Client: The target is a glutathione peroxidase from Bacteroidota, with this sequence: MKGMKLLIATLVFVACTSATVDTARNAATESIAAKTIYEFSIKALDGSTIDFSKYKGKKILIVNTASKCGFTPQYEGLEKLYEAHKDKLVIIGFPSDNFGGQEYKDDTEISAFCKKNYGVTFPLTTRVDVKGSNTTPVYKYLCNKSENGVLDATISWNFNKFIIDENGNLLAHFDSKVTPDSPELLKYLN

The starting minibinder is: MSEEEVRRLRERAFEALERGDLREYYRLFYEYFDVIGDDEELRDREDPYQERFSEELIRRRRR

Predicted structure:
């Protein structure tokens, strides 16, 4: 019933052992500081699973997207970037209606829109939250230094971008106006 | 002052878009977005125009 059997021989030194155990627990907590993107998976628009660990060795560009935004033409630049760098880069779009409700509610409509109007061939996730209490786990990781080990970020609007290195570590965050062809972003891709 | 500048930039961006000048549209749209900045009230006021921009952009691409 009282299944706790400690070493009696060092009970006086248990104060030291107890402090050592507390220190070890605290050290273990502190050593769980940074994750990589490879810990995550998420459902894609096509019903498949996007497993980030499959992208080891490639850079990853993550973008929160919307279909009904003045920035939506950035899909065209993203597609060009993807096609030009396909061997070394994955682009993953995260559709969201969090900014002015500028996205379709139905994933089928999102998929049809992106393909028909912008020829998007890179993966898109199901529609997610990128801010607020229901933020998808990938965006909690991207936005919080306590998880990514690099930076805190706020998603300011549609078409914010994050770059992940070939080892799954966060490199940079860019706000909406940094286009897919901007030198500021391109320098991280090579 | 910001409200007036936002309106002027929005109108010019629509005019550029209506004539198919996409380079000028993007230049004006990015400036318009910069002037709005983090002003939540201006963002709320300008939200209805985003779908209008998108619809016109799509209409132009279908040509």
């Amino acid at each position: 019933m009282k299944g706790m059997k400690l070493l009696i021989a060092t009970l006086v030194f248990v104060a030291c052992t107890s402090a050592t155990v507390d220190t070890a627990r605290n050290a273990a907590t502190e050593s769980i500081a940074a994750k990589t993107i490879y810990e995550f998976s998420i459902k894609a628009l096509d019903g498949s699973t996007i497993d980030f660990s499959k992208y080891k060795g490639k850079k990853i560009l993550i973008v929160n997207t919307a279909s009904k935004c003045g920035f939506t033409p950035q899909y065209e630049g993203l597609e060009k970037l993807y096609e030009a760098h396909k061997d070394k880069l994955v682009i993953i779009g995260f559709p969201s209606d969090n900014f002015g409700g500028q996205e379709y509610k139905d994933d089928t409509e999102i998929s049809a829109f992106c393909k028909k109007n912008y020829g998007v061939t890179f993966p898109l996730t199901t529609r997610v939250d990128v801010k607020g209490s229901n933020t998808t786990p990938v965006y909690k990781y991207l936005c919080n230094k306590s998880e990514n080990g690099v930076l805190d970020a706020t998603i300011s609007w549609n078409f914010n971008k994050f770059i992940i290195d070939e080892n799954g570590n966060l490199l940079a965050h860019f706000d909406s106006k940094v286009t897919p062809d901007s030198p500021e972003l391109l320098k991280y891709l090579n | 002052m910001s409200e007036e500048e936002v309106r002027r930039l929005r109108e010019r961006a629509f005019e550029a878009l209506e004539r198919g000048d996409l380079r000028e549209y993007y230049r004006l749209f990015y400036e318009y977005f910069d002037v709005i900045g983090d002003d939540e009230e201006l963002r709320d006021r300008e939200d209805p125009y985003q779908e209008r921009f998108s619809e016109e952009l799509i209409r132009r691409r279908r040509r």

Consultant: All structures and binding changes discussed here are computed predictions, not laboratory measurements.

Client: How is binding affected by Phe29Lys in the binder?

Consultant: Very negatively, the prediction says. Phe29, in helix 2, rests against the target's Gly70 and Phe71, and with lysine there is no reliable bound arrangement. A flat, nonpolar ring probably suits that patch, where a charged group would be costly to bury.

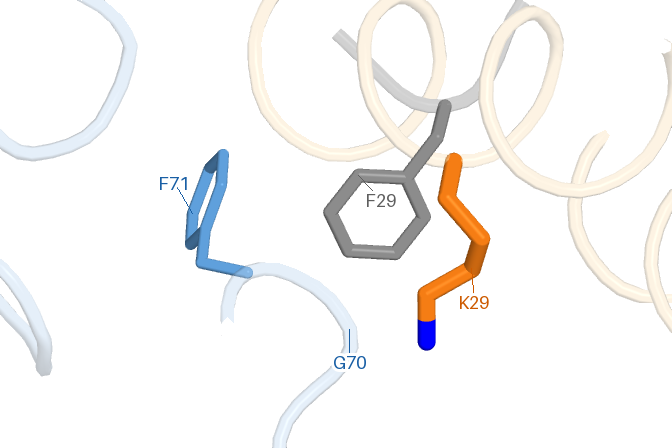
Phe29Lys beside the target's Gly70 and Phe71, with the old side chain gray, the new one orange and target residues blue. Here and below, any dashes link polar atoms that lie close in one sampled model; the discussion ignores those that don't recur across predictions.

Client: Does Phe33Ile/Ser54Leu give the target a stronger partner than the starting design?

Consultant: No, a weaker one is predicted, with no dependable placement. Phe33 in helix 2 originally touches the target's Phe71, Trp157 and Ser176. Ser54 in helix 4 lies against target Lys68 and hydrogen-bonds to the backbone of target Ser67. Leucine is bulkier and has no hydroxyl for that bond, but either mutation could be responsible.

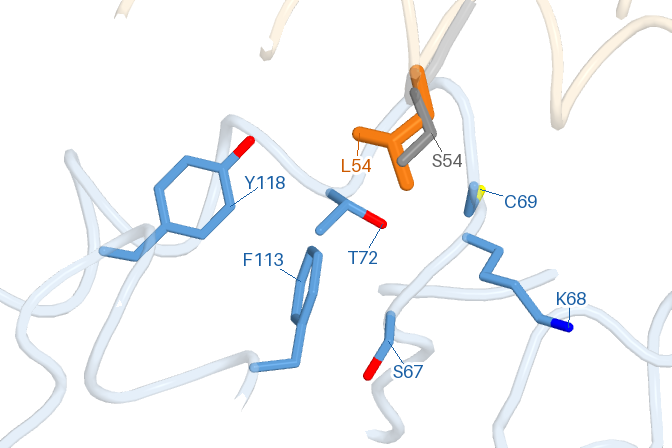
Ser54Leu with the target's Ser67, Lys68 and nearby residues.

Client: Would Leu57Pro/Arg61Pro strengthen the binder's grip?

Consultant: No, it weakens the modelled grip. In helix 4, Leu57 meets the target's Pro73, while Arg61 forms a salt bridge with target Glu76 and leans on target Tyr118. The variant cannot be placed with confidence. Proline lacks the backbone hydrogen that holds a helix together, so the pair may distort helix 4 as well as removing those side chains.

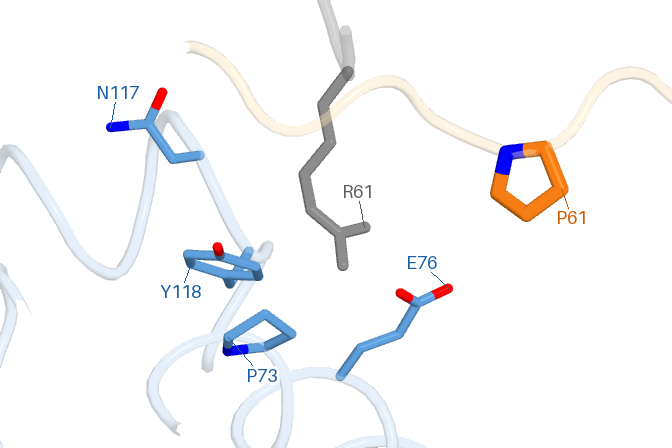
Arg61Pro, laid onto the earlier design's pose, near the target's Pro73, Glu76, Asn117 and Tyr118.

Client: Is Arg43Gln worth synthesizing if my goal is tighter binding?

Consultant: No, this design is expected to bind worse. Arg43 in helix 3 hydrogen-bonds to the backbone of the target's Ser156 and lies against its Trp157. With glutamine, the binder's position becomes uncertain. In this sequence, the shorter, neutral side chain apparently does not make up for the arginine.

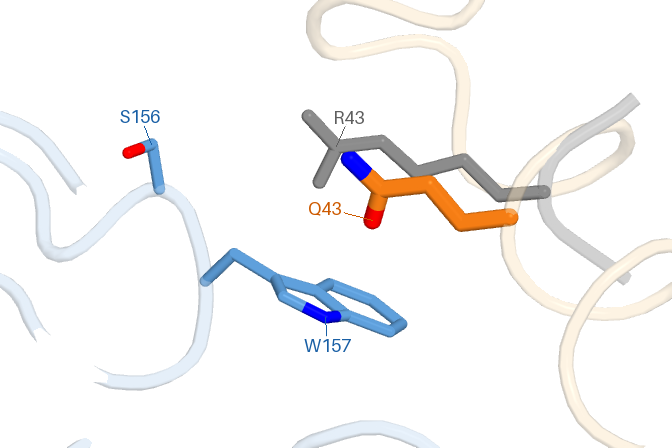
Arg43Gln beside the target's Ser156 and Trp157.

Client: What does Glu51Trp/Ile58Val do to binding?

Consultant: Very little is predicted to change, so the start remains the best design so far. Both positions are in helix 4. Trp51 gives up a salt bridge to the target's Lys68, but still touches it and adds target Gln102. Val58 keeps the target's Phe113 and Asn117 while losing its Tyr118. These changes may offset one another, or each may matter little.

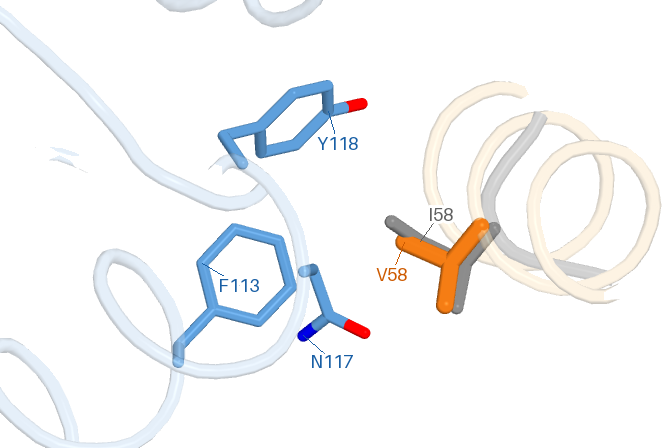
Ile58Val with the target's Phe113, Asn117 and Tyr118.

Client: Does Asp47Ser/Ile58Asn make a stronger partner?

Consultant: No, a computed equivalent, and it is not kept. In a binder loop, Asp47 rests on the target's Gly100, whereas serine hydrogen-bonds to that glycine's backbone and to target Gln102. Asn58 retains the target's Phe113 but loses its Asn117 and Tyr118. The new polar bonds possibly compensate for reduced packing.

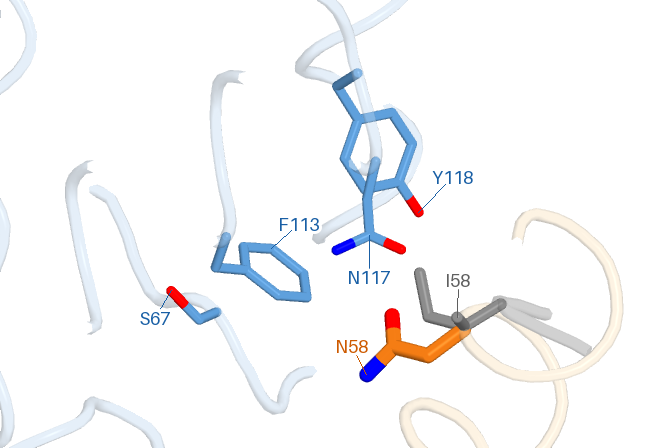
Ile58Asn with the target's Ser67, Phe113, Asn117 and Tyr118.

Client: Would Arg43Leu/Arg61Leu tighten the hold on the target?

Consultant: No, the predicted hold is weaker, and no convincing complex emerges. Leucine can reproduce neither Arg43's hydrogen bond to the backbone of target Ser156 nor Arg61's salt bridge to target Glu76. Losing those polar links is a plausible cause, though I cannot separate their effects.

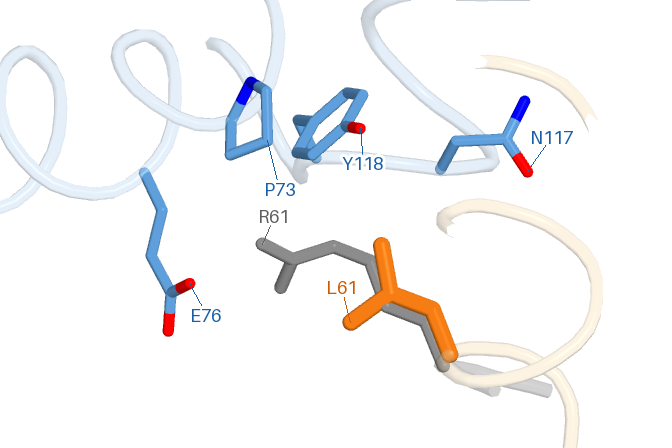
Arg61Leu near the target's Pro73, Glu76, Asn117 and Tyr118.

Client: Is Tyr32Glu/Arg43Gln worth making for tighter binding?

Consultant: Yes, likely worth it: predicted binding improves, making this the best design so far. Gln43 lies against the target's Phe99 and Trp157, hydrogen-bonds to its Lys131, and forms a backbone-to-backbone hydrogen bond with its Gly100. Elsewhere, binder Ile36 gains target Trp157, binder Asp44 forms a salt bridge with target Lys131, and binder Gln50 bonds to the backbone of target Gly101. The binder's Tyr26, Tyr30 and Asp34 lose their packing against the target's Pro73, Thr179 and Lys177, respectively.

Arg43Gln alone does worse, so Tyr32Glu makes a difference in this pairing. Yet position 32, in helix 2, has no steady target contact before or after. It may act indirectly on how the binder sits. Both mutations carry forward.

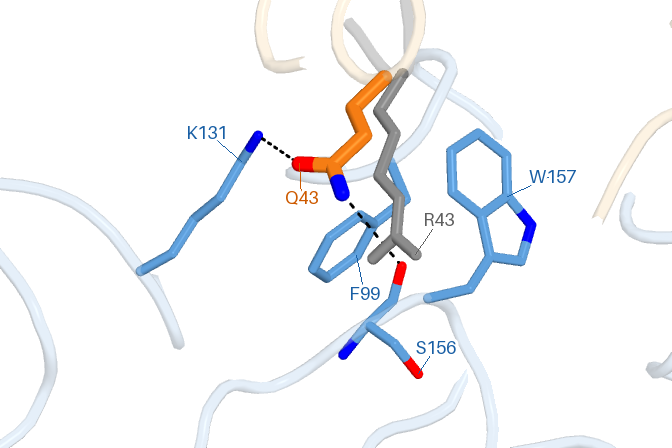
Arg43Gln, with the old binder laid onto the new pose, near the target's Phe99, Lys131, Ser156 and Trp157.

Client: How does binding respond to adding Arg10Glu?

Consultant: Very negatively, according to the prediction. Arg10 in helix 1 only grazes the target's Trp157, yet glutamate leaves the binder without a reliable placement. That contact doesn't explain so large a loss. Reversing the charge might disturb the binder's own fold.

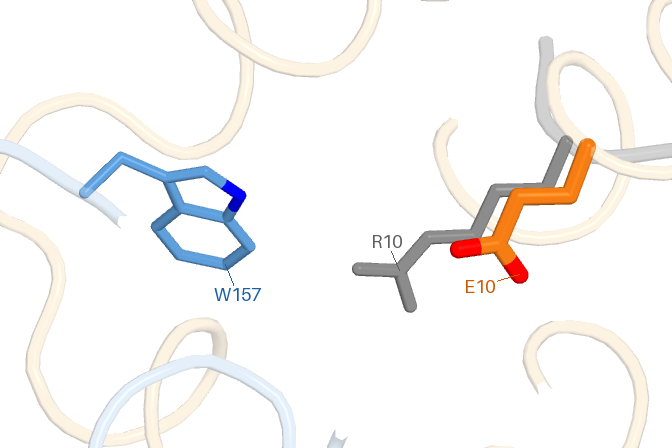
Arg10Glu near the target's Trp157.

Client: Does Ser54Glu give a stronger partner than the best design so far?

Consultant: No, a far weaker one is predicted. Ser54 sits against the target's Lys68, and the glutamate variant has no trustworthy bound arrangement. An acid beside a lysine might look attractive, but the site may only have room for something small. That would also fit the earlier design containing Ser54Leu.

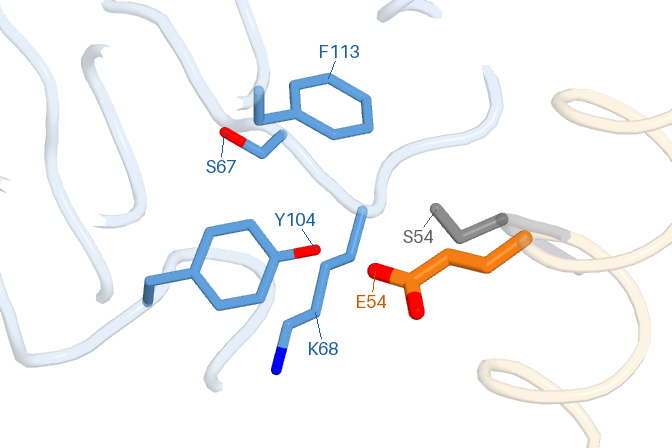
Ser54Glu with the target's Ser67, Lys68, Tyr104 and Phe113.

Client: Would Arg45His/Leu57Phe strengthen the grip?

Consultant: No, it greatly weakens the computed grip and leaves the complex uncertain. Beforehand, the binder's loop residue Arg45 just brushes target Gly100, and Leu57 rests on target Pro73. A rigid phenyl ring may fit that spot less well than leucine, but the histidine could also contribute.

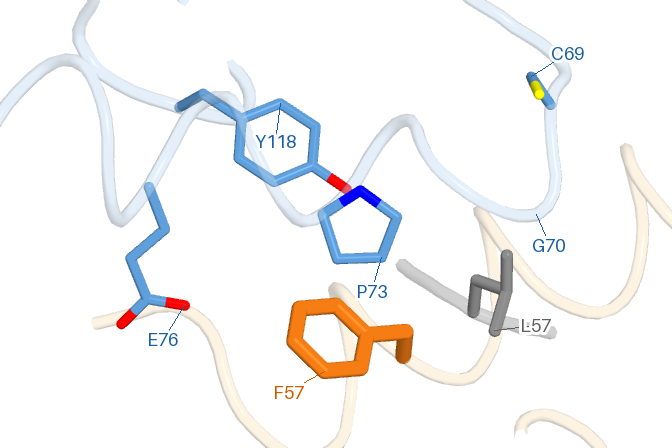
Leu57Phe with the target's Gly70, Pro73 and surrounding residues.

Client: Should I synthesize Gln43Met for tighter binding?

Consultant: No, it is predicted to bind worse. Methionine preserves the packing against the target's Phe99 and Trp157 and the backbone bond with its Gly100, but loses the hydrogen bond to its Lys131. Binder Phe33 also loses target Lys177, and binder Gln50 loses target Gln102. A polar tip probably suits the neighborhood of Lys131 better than a nonpolar one.

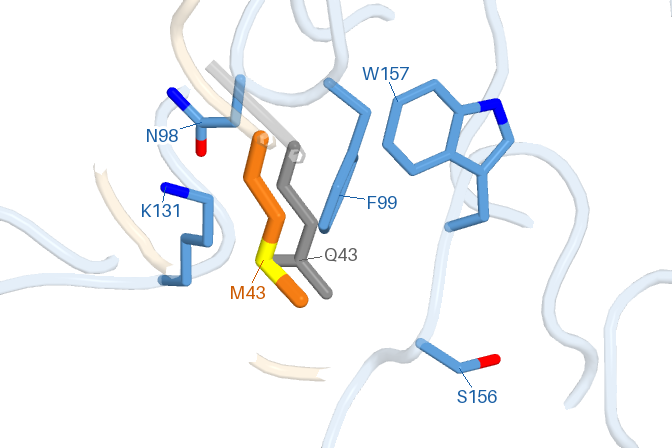
Gln43Met among target residues including Phe99, Lys131 and Trp157.

Client: How is binding affected by Tyr26Lys?

Consultant: It isn't, really, in the prediction, and the tyrosine stays. Tyr26 in helix 2 now only skims the target's Gly70 and Pro73, and lysine makes no lasting contact. There seems to be little to lose here, unlike at the binder's Phe29.

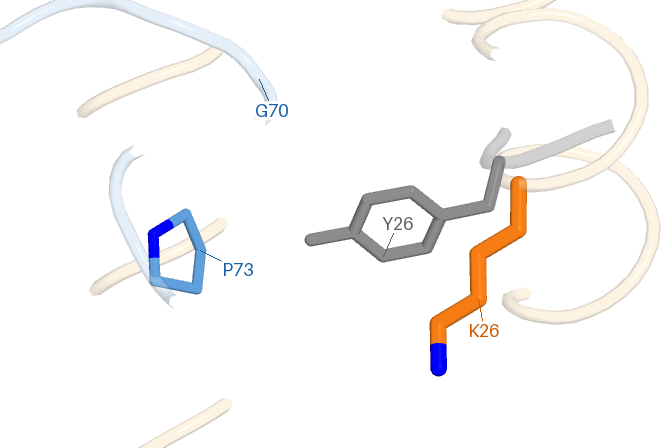
Tyr26Lys near the target's Gly70 and Pro73.

Client: Does Glu51Phe offer the target a stronger partner?

Consultant: No, the modelled partner is weaker. Phenylalanine touches the target's Lys68 and Tyr104 but sacrifices the salt bridge to that lysine. New hydrogen bonds, from binder Asp47 to target Gly100 and Gln102 and from binder Ser54 to target Ser67, do not rescue it. The charge pair seems useful here, though not always essential, since Glu51Trp/Ile58Val loses it in the starting design at no evident cost.

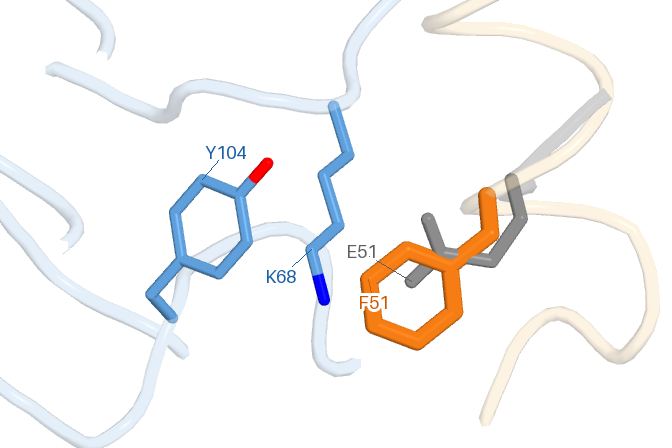
Glu51Phe beside the target's Lys68 and Tyr104.

Client: Would Tyr25Phe/Phe33Val improve the binder's hold?

Consultant: Yes, it greatly strengthens predicted binding and becomes the best design so far. In helix 2, Tyr25 hardly reaches the target's Gly70, whereas Phe25, lacking the hydroxyl, settles against it. Val33 keeps the target's Trp157 but gives up its Phe71, Ser176 and Lys177. In helix 4, Ile58 regains target Tyr118, and Arg62 hydrogen-bonds to the backbone of target Lys116. Trimming these side chains may let the whole binder seat better, although neither mutation can be credited alone.

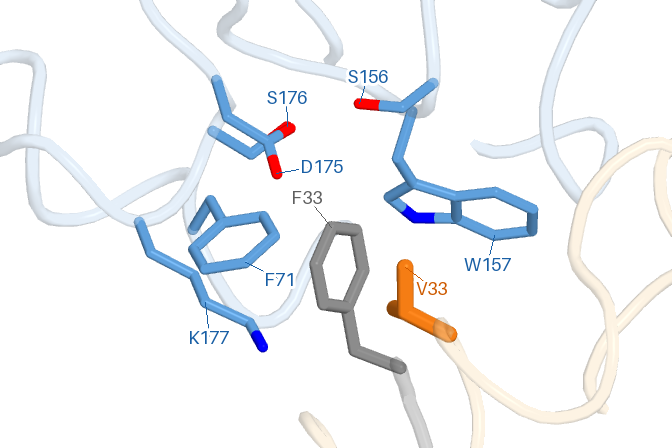
Phe33Val among target residues including Phe71, Trp157, Ser176 and Lys177.

Client: Is Phe53Ile worth synthesizing on top of that?

Consultant: Yes, likely so: it is expected to bind better and is now the best design so far. Phe53 in helix 4 touches the target's Lys68 and Cys69, while isoleucine has no persistent target contact. The contacts alone don't explain the gain. Perhaps the ring crowds that target loop.

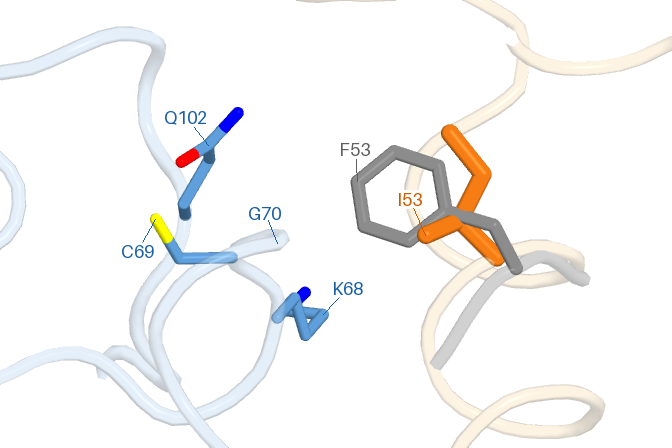
Phe53Ile near the target's Lys68, Cys69, Gly70 and Gln102.

Client: What effect does Val33Pro/Gln50Asn have on binding?

Consultant: A strongly negative one is predicted. Pro33 loses the contact with target Trp157 and may distort helix 2. In helix 4, the shorter Asn50 touches and hydrogen-bonds to target Gln102, replacing the bond to the backbone of target Gly101. Binder Gln43 and Ile58 stop packing against target Lys131 and Tyr118, respectively, and binder Arg62 loses its bond to target Lys116. Either mutation could drive this wider disruption.

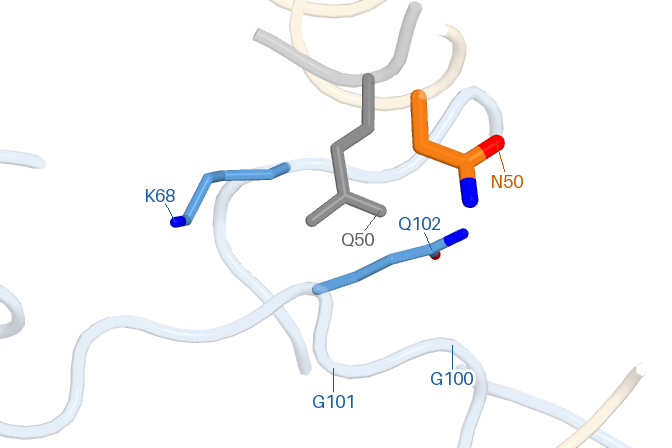
Gln50Asn with the target's Lys68, Gly100, Gly101 and Gln102.

Client: Does Gln43Ser make a stronger partner than the best design so far?

Consultant: No, a much weaker one in the prediction. Serine keeps the backbone bond with the target's Gly100, touches its Trp157 and hydrogen-bonds to its Lys131, but lacks glutamine's packing against target Phe99 and Lys131. New contacts from binder Phe29, Val33 and Asp47 to target Cys69, Phe71 and Gly100, respectively, do not compensate. Hydrogen bonding seems insufficient without the length to fill this site.

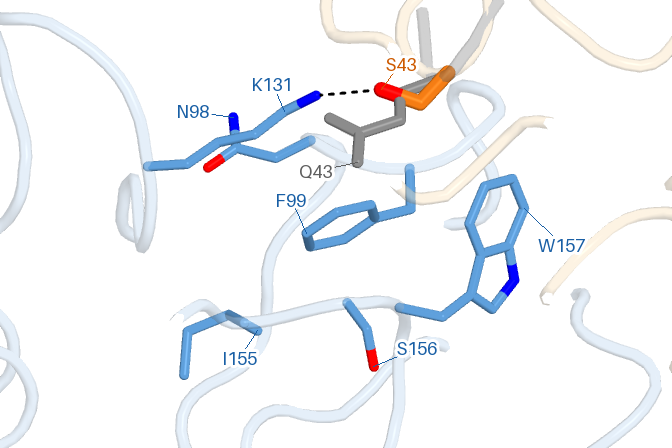
Gln43Ser among target residues including Phe99, Lys131 and Trp157.

Client: Which design is best overall?

Consultant: The one carrying Tyr25Phe/Tyr32Glu/Phe33Val/Arg43Gln/Phe53Ile. It is predicted to bind far better than the start, with a confidently modelled interface. Its sequence is: MSEEEVRRLRERAFEALERGDLREFYRLFYEEVDVIGDDEELQDREDPYQERISEELIRRRRR

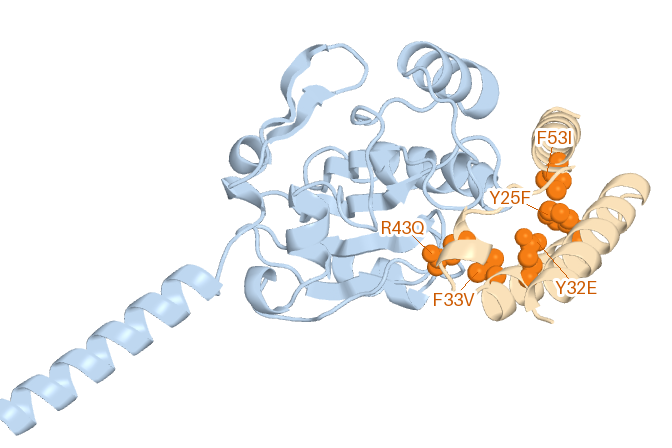
The whole final complex, with the target pale blue, the binder pale orange and side chains that differ from the start as orange spheres.

Client: What does this target want from a binder?

Consultant: The predictions favor a largely nonpolar face on helix 2. The binder's Phe25 and Phe29 cover target Gly70, its Phe29 and Tyr30 meet target Phe71, and its Val33 and Ile36 lie against target Trp157. In helix 3, they favor glutamine at 43, when accompanied by Glu32 in helix 2. It offers both length and polarity among the target's Phe99, Lys131 and Trp157, while binder Asp44 pairs with that lysine.

In helix 4, the favored design bonds Gln50 to the backbone of target Gly101 and sets acidic Glu51 and small Ser54 beside target Lys68, with isoleucine preferred to phenylalanine at 53. Nonpolar Leu57 and Ile58 cover the target's Pro73, Phe113 and Tyr118. Binder Arg61 pairs with target Glu76, and binder Arg62 reaches the backbone of target Lys116.

The predictions argue against lysine at binder position 29, glutamate at 10 or 54, methionine or serine at 43, and phenylalanine at 51. Prolines within the contacting helices also look unfavorable, though that evidence comes only from paired mutations.